This site posed a mixed chemical problem: its short helices carry hydrophobic side chains right beside acidic and other polar groups. A binder had to cover the greasy patches without leaving those polar neighbors short of partners.

The target was an X8 domain-containing protein from Rhynchospora: MAYCNISFVIVLVSFLSGGTTRLINGESVQKTWCVAKPNVSETTLMNNIEFGCSKVNCSPIDQGGSCYEPDNYVAQASVVMNLYYQAAGGGSWDCDFGGTGLITTTDPSYGTCHYV

The starting binder was an antibody Fv: VH: EVQLLESGGGLVQPGGSLRLSCAASGFSFRYFAMSWVRQAPGKGLEWVSSISRDGGLIYYADSVKGRFTISRDNSKNTLYLQMNSLRAEDTAVYYCARLDFEPPGGRRSIIVWGQGTTVTVSS VL: QAVLTQPASLSASPGASASLTCTLRSGISVGSQSIYWYQQKPGSPPQYLLRYYSDSDKQQGSGVPSRFSGSKDASANAGILLISGLQSEDEADYYCMIDQDYRLVFGGGTKLTVL

The two are predicted to dock like this:
Amino acid sequence: MAYCNISFVIVLVSFLSGGTTRLINGESVQKTWCVAKPNVSETTLMNNIEFGCSKVNCSPIDQGGSCYEPDNYVAQASVVMNLYYQAAGGGSWDCDFGGTGLITTTDPSYGTCHYV
Amino acid sequence: EVQLLESGGGLVQPGGSLRLSCAASGFSFRYFAMSWVRQAPGKGLEWVSSISRDGGLIYYADSVKGRFTISRDNSKNTLYLQMNSLRAEDTAVYYCARLDFEPPGGRRSIIVWGQGTTVTVSS
Amino acid sequence: QAVLTQPASLSASPGASASLTCTLRSGISVGSQSIYWYQQKPGSPPQYLLRYYSDSDKQQGSGVPSRFSGSKDASANAGILLISGLQSEDEADYYCMIDQDYRLVFGGGTKLTVL
């Protein structure tokens, strides 16, 4: 019977598990964002922007908005796709965009552009 | 509130020219395709022209091709229709319309219509 | 050959139902199209009513009563706008529309009279 040290076994499991002890008593919801996948065509990025802007306020990517720079389709689509994703509740379906959305746990914010 | 307000209609003689404007507010105009749709007195709706968000794609109905020019100025949130060589059959109410893209099937539709501006071509 | 054909007029009594058809020409299957419907009253611009593609892919316009609904009749190659519980304010012109890649195609319209 491995009665040799309950403390030793516990320490080994805790050390090998790394992060599980941080989750025992806490319920942690990982913040996620939706951005455009690499290699999405410009036509599809434009369509994603048009759709997203019909559902959410696109002033952040309009002239004078905090996310207007850089003025390119990948950046614009990613901001709008994330606005839609967050407004819809952040389910995986809300980032699909016909298979062109990528869910990330890395904050995609840059410069003055702060992703919600 | 999303609004589209047409202007520039009036009375013009056959062969004349007229430029319609549509002022957009309440949405980020630069990200939407737009259309003109007209309706002759007592007649149905007739699509006239569409323009993509950046002006890269432009389409006309055969009845106006070569005589009408659609354009946009995204810095002024304004859509235009330059109408040249006007004919009596161009007499109509002209509506400005925002095209909404819907991903299932990749279709465009009109959800928001302007109030219309009247063009009368008469000698 | 018109791309979309609608009957010119239709009459029905208050409280009854009206079924407005939008028939696509040969060569365009109703099954592949989203059918858009618009209501227009005299002196006003058209107003969006609804879109129908399938029972799982449809949209009701904002503020449009649920007594307005869309469907398709595949055997007739037609879109259908059903208006149940007709009210006097439903008297209007009704247009169907399909999108052909930025080229919008309207039907000729149906004048609905409620008597």

Every structure and binding outcome here was computed, with nothing measured at the bench. Binder residues are marked HC (heavy chain) or LC (light chain), and unmarked residues are the target's. Numbering is sequential along each chain and follows no antibody scheme. Each step was built on and compared with the best design so far, called the reference.

## Step 1: HC P103V and LC Y102G

HC Pro103, in CDR-H3, rested against the target's Phe51, while LC Tyr102, in CDR-L3, had no steady contact with the target. The double swap ranked far worse and was dropped.

No reliable binding pose emerged, so there were no new contacts to inspect. Losing a proline and introducing a glycine could each loosen a loop, but their effects could not be separated.

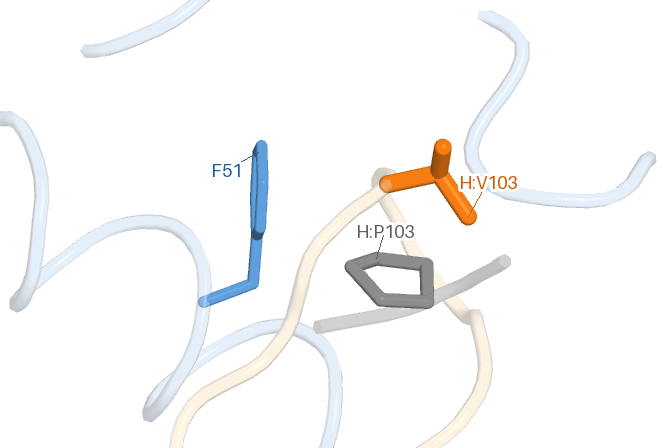
HC P103V is shown near Phe51, with the old side chain gray, the new one orange and the target blue. Only one of the repeated predictions is pictured each time, with dashes for its possible hydrogen bonds; a bond that most other predictions lack is treated as absent in the text.

## Step 2: HC Y31L

HC Tyr31, in CDR-H1, lay against Ile49, Cys53, Ile61 and Gln76, and hydrogen-bonded to Gln76 and the Ile61 backbone. Leucine was predicted to impair binding, so the reference stood.

It touched Cys53, Cys58 and Ile61 but made neither hydrogen bond. New contacts elsewhere, including a salt bridge from HC Arg30 to Asp62, apparently could not make up for tyrosine's reach and polar tip.

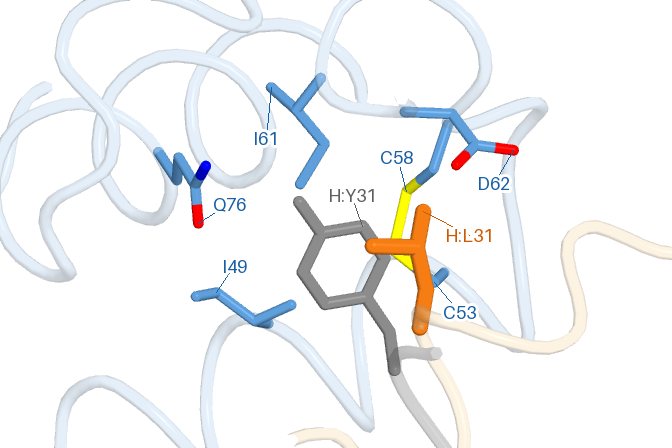
HC Y31L is shown with the target's Ile49, Cys53, Cys58, Ile61, Asp62 and Gln76.

## Step 3: HC S28T and HC Y31F

HC Ser28, also in CDR-H1, touched and hydrogen-bonded to Asp62, while HC Tyr31 bonded to Ile61 and Gln76. This pair came out behind in the prediction and was discarded.

HC Phe31 still met Ile49, Cys53 and Ile61, and HC Thr28 still met Asp62, but both positions lost their hydrogen bonds. That suggested packing alone was insufficient here, though neither swap was isolated.

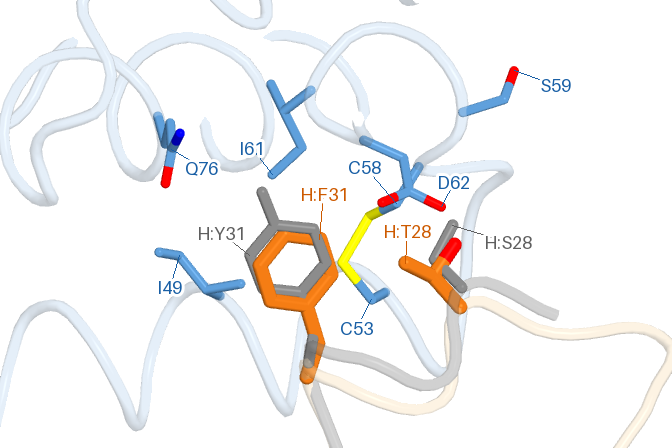
HC Y31F and HC S28T appear among target residues including Ile49, Cys53, Ile61, Asp62 and Gln76.

## Step 4: HC R30E

This swap reversed the charge of HC Arg30, a CDR-H1 residue salt-bridged to Asp71. The variant ranked about level with the reference and did not replace it.

The glutamate sat near the like-charged Asp62, and the pose shifted. HC Ser28 lost its hydrogen bond, while HC Tyr31 traded its Ile49 contact and Ile61 bond for bonds to Asn57 and the Cys58 backbone. The rearrangement may have offset the repulsion.

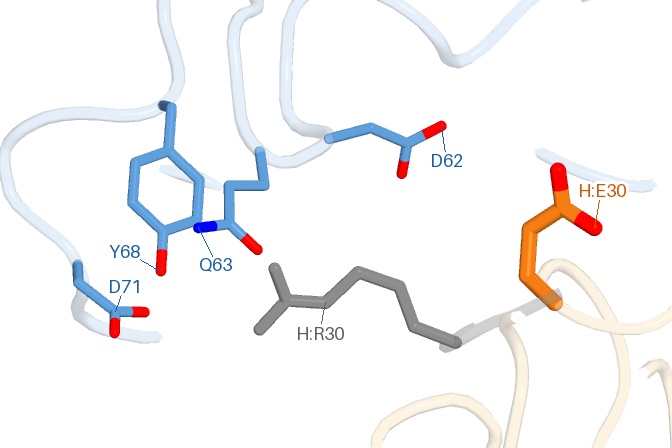
HC R30E is shown with the target's Asp62, Gln63, Tyr68 and Asp71.

## Step 5: HC Y31T and HC R108Y

HC Tyr31 covered the patch around Ile49 and Ile61, and HC Arg108, in CDR-H3, formed a hydrogen bond with Asn47 and a salt bridge with Glu50. Replacing both was predicted to destabilize the complex severely, and neither swap was kept.

The binder could not be placed with confidence. Stripping polar anchors from two loops at once was a plausible cause.

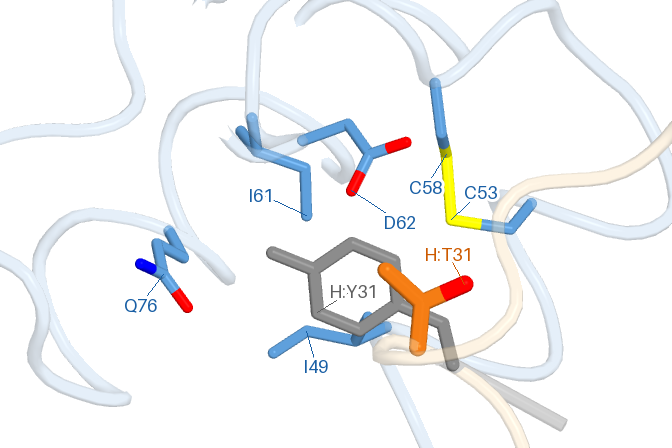
HC Y31T appears with the target's Ile49, Cys53, Cys58, Ile61, Asp62 and Gln76.

## Step 6: HC F32L

HC Phe32, in CDR-H1, leaned on the helical residues Cys53 and Ser54. Leucine came out far ahead in the prediction, and this variant became the reference.

HC Leu32 kept both contacts and added Glu50. HC Phe101 gained contact with Phe51 and a hydrogen bond from its backbone to Ser54, although HC Arg108 lost its bond to Asn47. The smaller side chain probably let CDR-H1 and CDR-H3 settle more snugly against the helix.

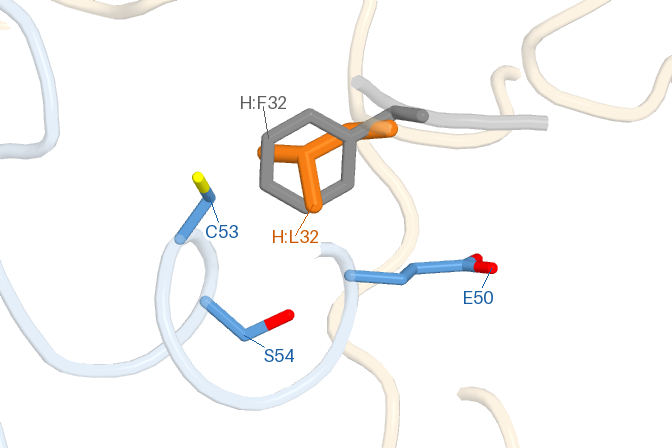
HC F32L is shown beside the target's Glu50, Cys53 and Ser54.

## Step 7: HC F101L and HC G105A

In CDR-H3, HC Phe101 lay across Asn47, Glu50 and Phe51 with its backbone bonded to Ser54, whereas HC Gly105 had no lasting target contact. The variant was inferior by the score and was set aside.

HC Leu101 kept the same partners and HC Ala105 gained none, so the contacts did not explain the result.

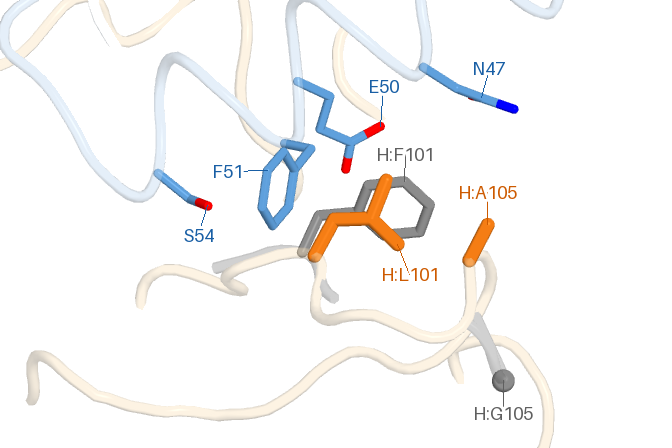
HC F101L and HC G105A appear with the target's Asn47, Glu50, Phe51 and Ser54.

## Step 8: HC P103I and HC G105A

In the reference, HC Pro103 touched Tyr3 and Phe51, while HC Gly105 lacked a steady partner. These swaps were predicted to improve binding, and both were carried forward.

HC Ile103 nestled against Phe51 and Phe97, and HC Arg30 gained a salt bridge to Asp62 and a hydrogen bond to Gln63. A branched hydrocarbon plausibly suited the aromatic patch. HC Ala105 made no steady contact, but an effect on loop shape could not be excluded.

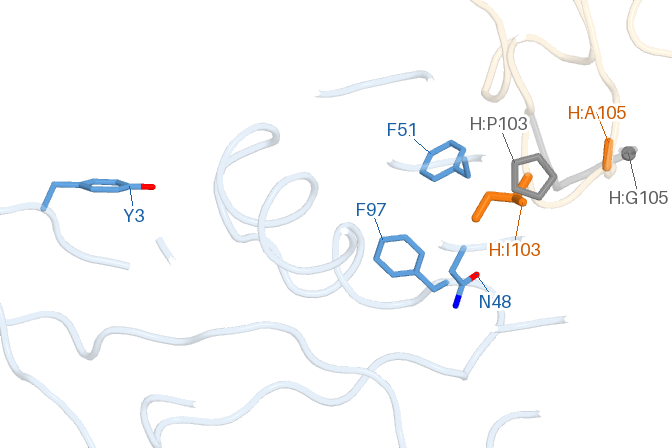
HC P103I and HC G105A are shown with the target's Tyr3, Asn48, Phe51 and Phe97.

## Step 9: HC S28R and HC R108Y

HC Ser28 hydrogen-bonded to Asp62, and HC Arg108 paired with Glu50. Swapping both ranked far worse, leaving the reference unchanged.

The prediction gave no trustworthy pose. Step 5 also contained HC R108Y, which cast suspicion on losing the Glu50 salt bridge, but a bulky HC Arg28 could have contributed too.

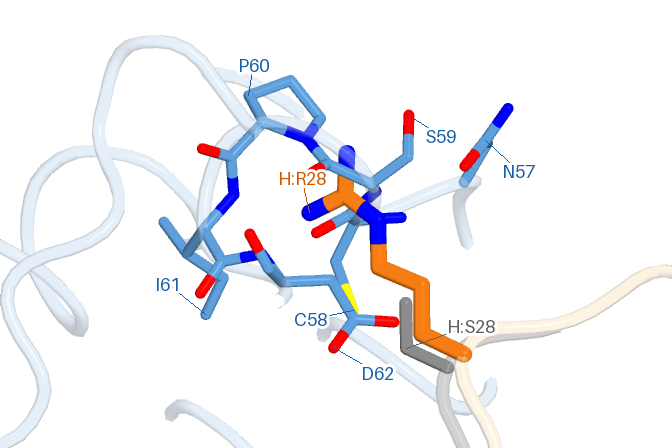
HC S28R, laid onto the earlier design's pose, appears beside the target stretch from Asn57 to Asp62.

## Step 10: HC Y31N and HC I103S

HC Tyr31 contacted Ile49, Cys53, Ile61 and Gln76, while HC Ile103 covered Phe51 and Phe97. The smaller polar replacements fell far behind in the prediction and were dropped.

HC Asn31 touched Cys53 and bonded to its backbone, and HC Ser103 only grazed Phe51. The binder shifted, gaining CDR-H2 contacts with Met46 and Glu50 as HC Ser28 left Asp62. Uncovering both hydrophobic patches was the likely cost.

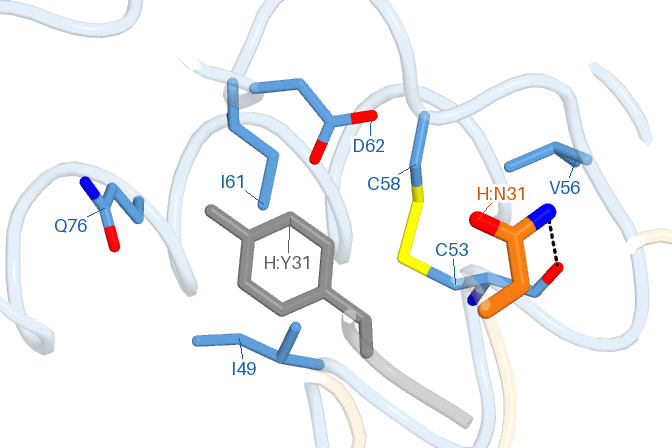
HC Y31N is shown among target residues including Ile49, Cys53, Ile61 and Gln76.

## Step 11: HC R30K and HC I103L

HC Arg30 engaged Asp62 and Gln63, and HC Ile103 spanned Phe51 and Phe97. These conservative swaps ranked worse and were not retained.

HC Lys30 merely brushed Asp62 and Tyr68, and HC Leu103 reached only Phe51, though HC Ser28 picked up Cys58 and Ser59. Matching charge and hydrophobicity evidently did not preserve the geometry.

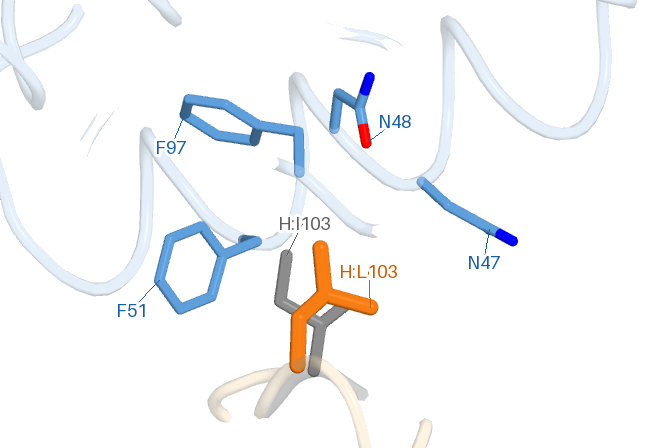
HC I103L appears with the target's Asn47, Asn48, Phe51 and Phe97.

## Step 12: HC I103Y and HC R108E

HC Ile103 sat on the two phenylalanines, while HC Arg108 countered the charge of Glu50. The variant was far inferior by the score, and the reference held.

HC Tyr103 kept both aromatic contacts and added a hydrogen bond to Asn48. However, HC Glu108 placed a negative charge beside Glu50, and HC Phe101 lost its backbone bond to Ser54. Repulsion seemed the likelier culprit, although tyrosine's bulk may also have mattered.

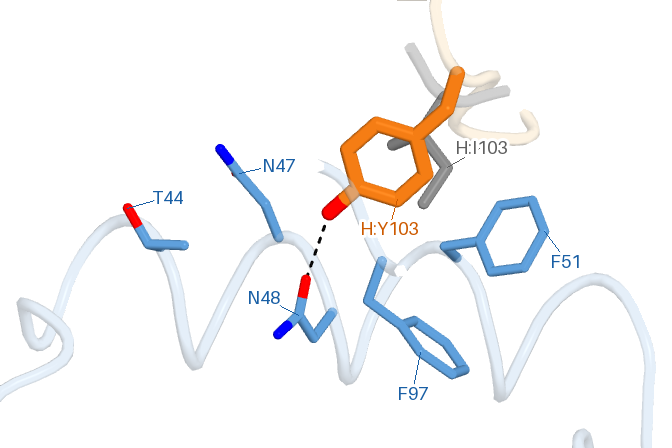
HC I103Y is shown with the target's Thr44, Asn47, Asn48, Phe51 and Phe97.

## Step 13: HC S28M and HC L32K

HC Ser28 bonded to Asp62, and HC Leu32 fitted against Glu50, Cys53 and Ser54. Together the swaps were predicted to destabilize the complex, so both were discarded.

HC Met28 found no steady partner, and HC Lys32 scarcely reached Ser54. In the shifted pose, HC Tyr31 bonded to Asp62 but lost Ile49 and its bond to Ile61. The longer side chains may have pushed CDR-H1 out of register.

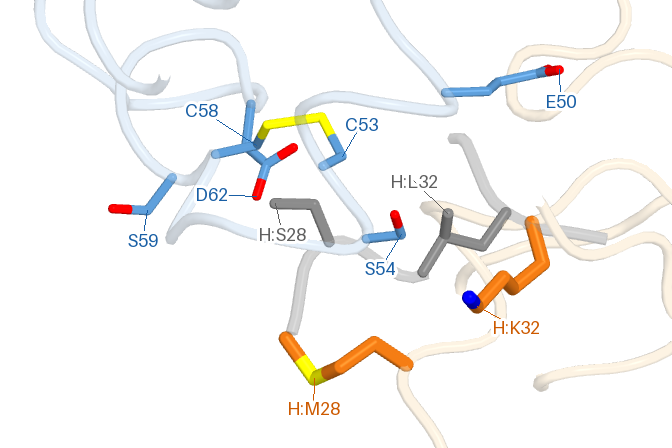
HC L32K and HC S28M appear with the target's Glu50, Cys53, Ser54, Cys58, Ser59 and Asp62.

## Step 14: HC R53M and HC F101M

HC Arg53, in CDR-H2, touched Met46 and salt-bridged to Glu50, while HC Phe101 lay over Asn47, Glu50 and Phe51. The double methionine variant ranked better and became the reference.

HC Met53 kept Met46 without the salt bridge, and HC Met101 kept Glu50, Phe51 and the backbone bond to Ser54. HC Arg30 moved from Asp62 and Gln63 to Tyr68 and Asp71. Flexible nonpolar chains may have fitted the helix better, but neither swap could be credited alone.

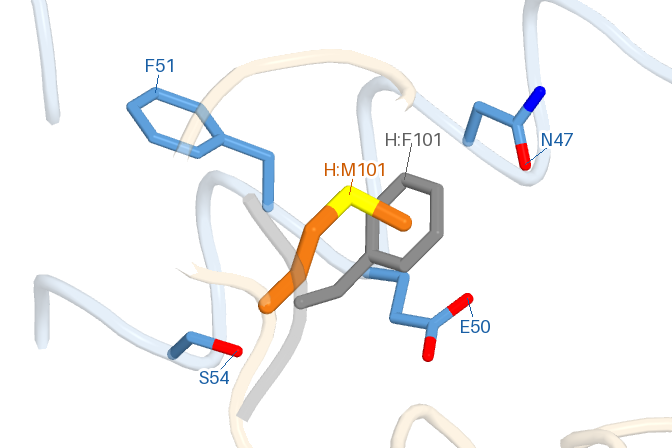
HC F101M is shown with the target's Asn47, Glu50, Phe51 and Ser54.

## What the predictions favored

The best design overall ranked far better than the start and had a confidently predicted interface. It carried HC F32L, HC R53M, HC F101M, HC P103I and HC G105A: VH: EVQLLESGGGLVQPGGSLRLSCAASGFSFRYLAMSWVRQAPGKGLEWVSSISMDGGLIYYADSVKGRFTISRDNSKNTLYLQMNSLRAEDTAVYYCARLDMEIPAGRRSIIVWGQGTTVTVSS VL: QAVLTQPASLSASPGASASLTCTLRSGISVGSQSIYWYQQKPGSPPQYLLRYYSDSDKQQGSGVPSRFSGSKDASANAGILLISGLQSEDEADYYCMIDQDYRLVFGGGTKLTVL

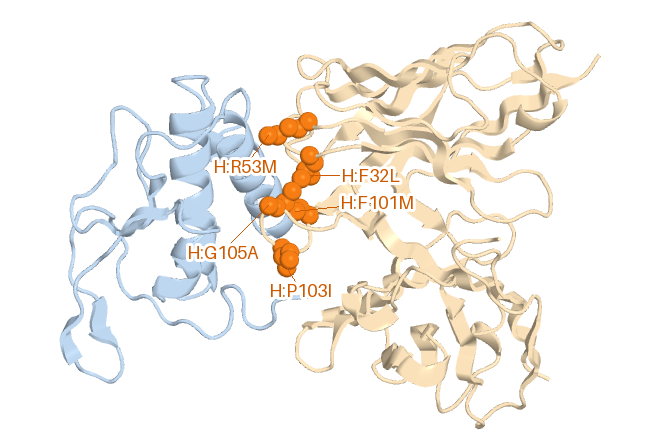
The whole final complex is shown with the target pale blue, the binder pale orange and side chains that differ from the start as orange spheres.

The heavy chain carried the modelled interface. On the polar side, the predictions favored a small hydrogen-bonding HC Ser28 at Asp62, the ring and hydroxyl of HC Tyr31 at Ile61 and Gln76, and a positive HC Arg108 at Glu50. Every variant lacking that arginine ranked far worse, though each carried a second swap. HC Arg30 changed partners readily and tolerated charge reversal.

Along the helix, they favored nonaromatic hydrophobic side chains. The cleanest evidence was for HC Leu32 at Cys53 and Ser54. HC Met53, HC Met101 and HC Ile103 all arrived in paired swaps, and HC Ile103 was no longer a steady contact in the final model, where HC Met101 and HC Pro104 covered Phe51.

The predictions argued against trimming HC Tyr31 and, less directly, against long side chains at HC position 28, charge at HC position 32, a small polar residue at HC position 103, or an acid facing Glu50.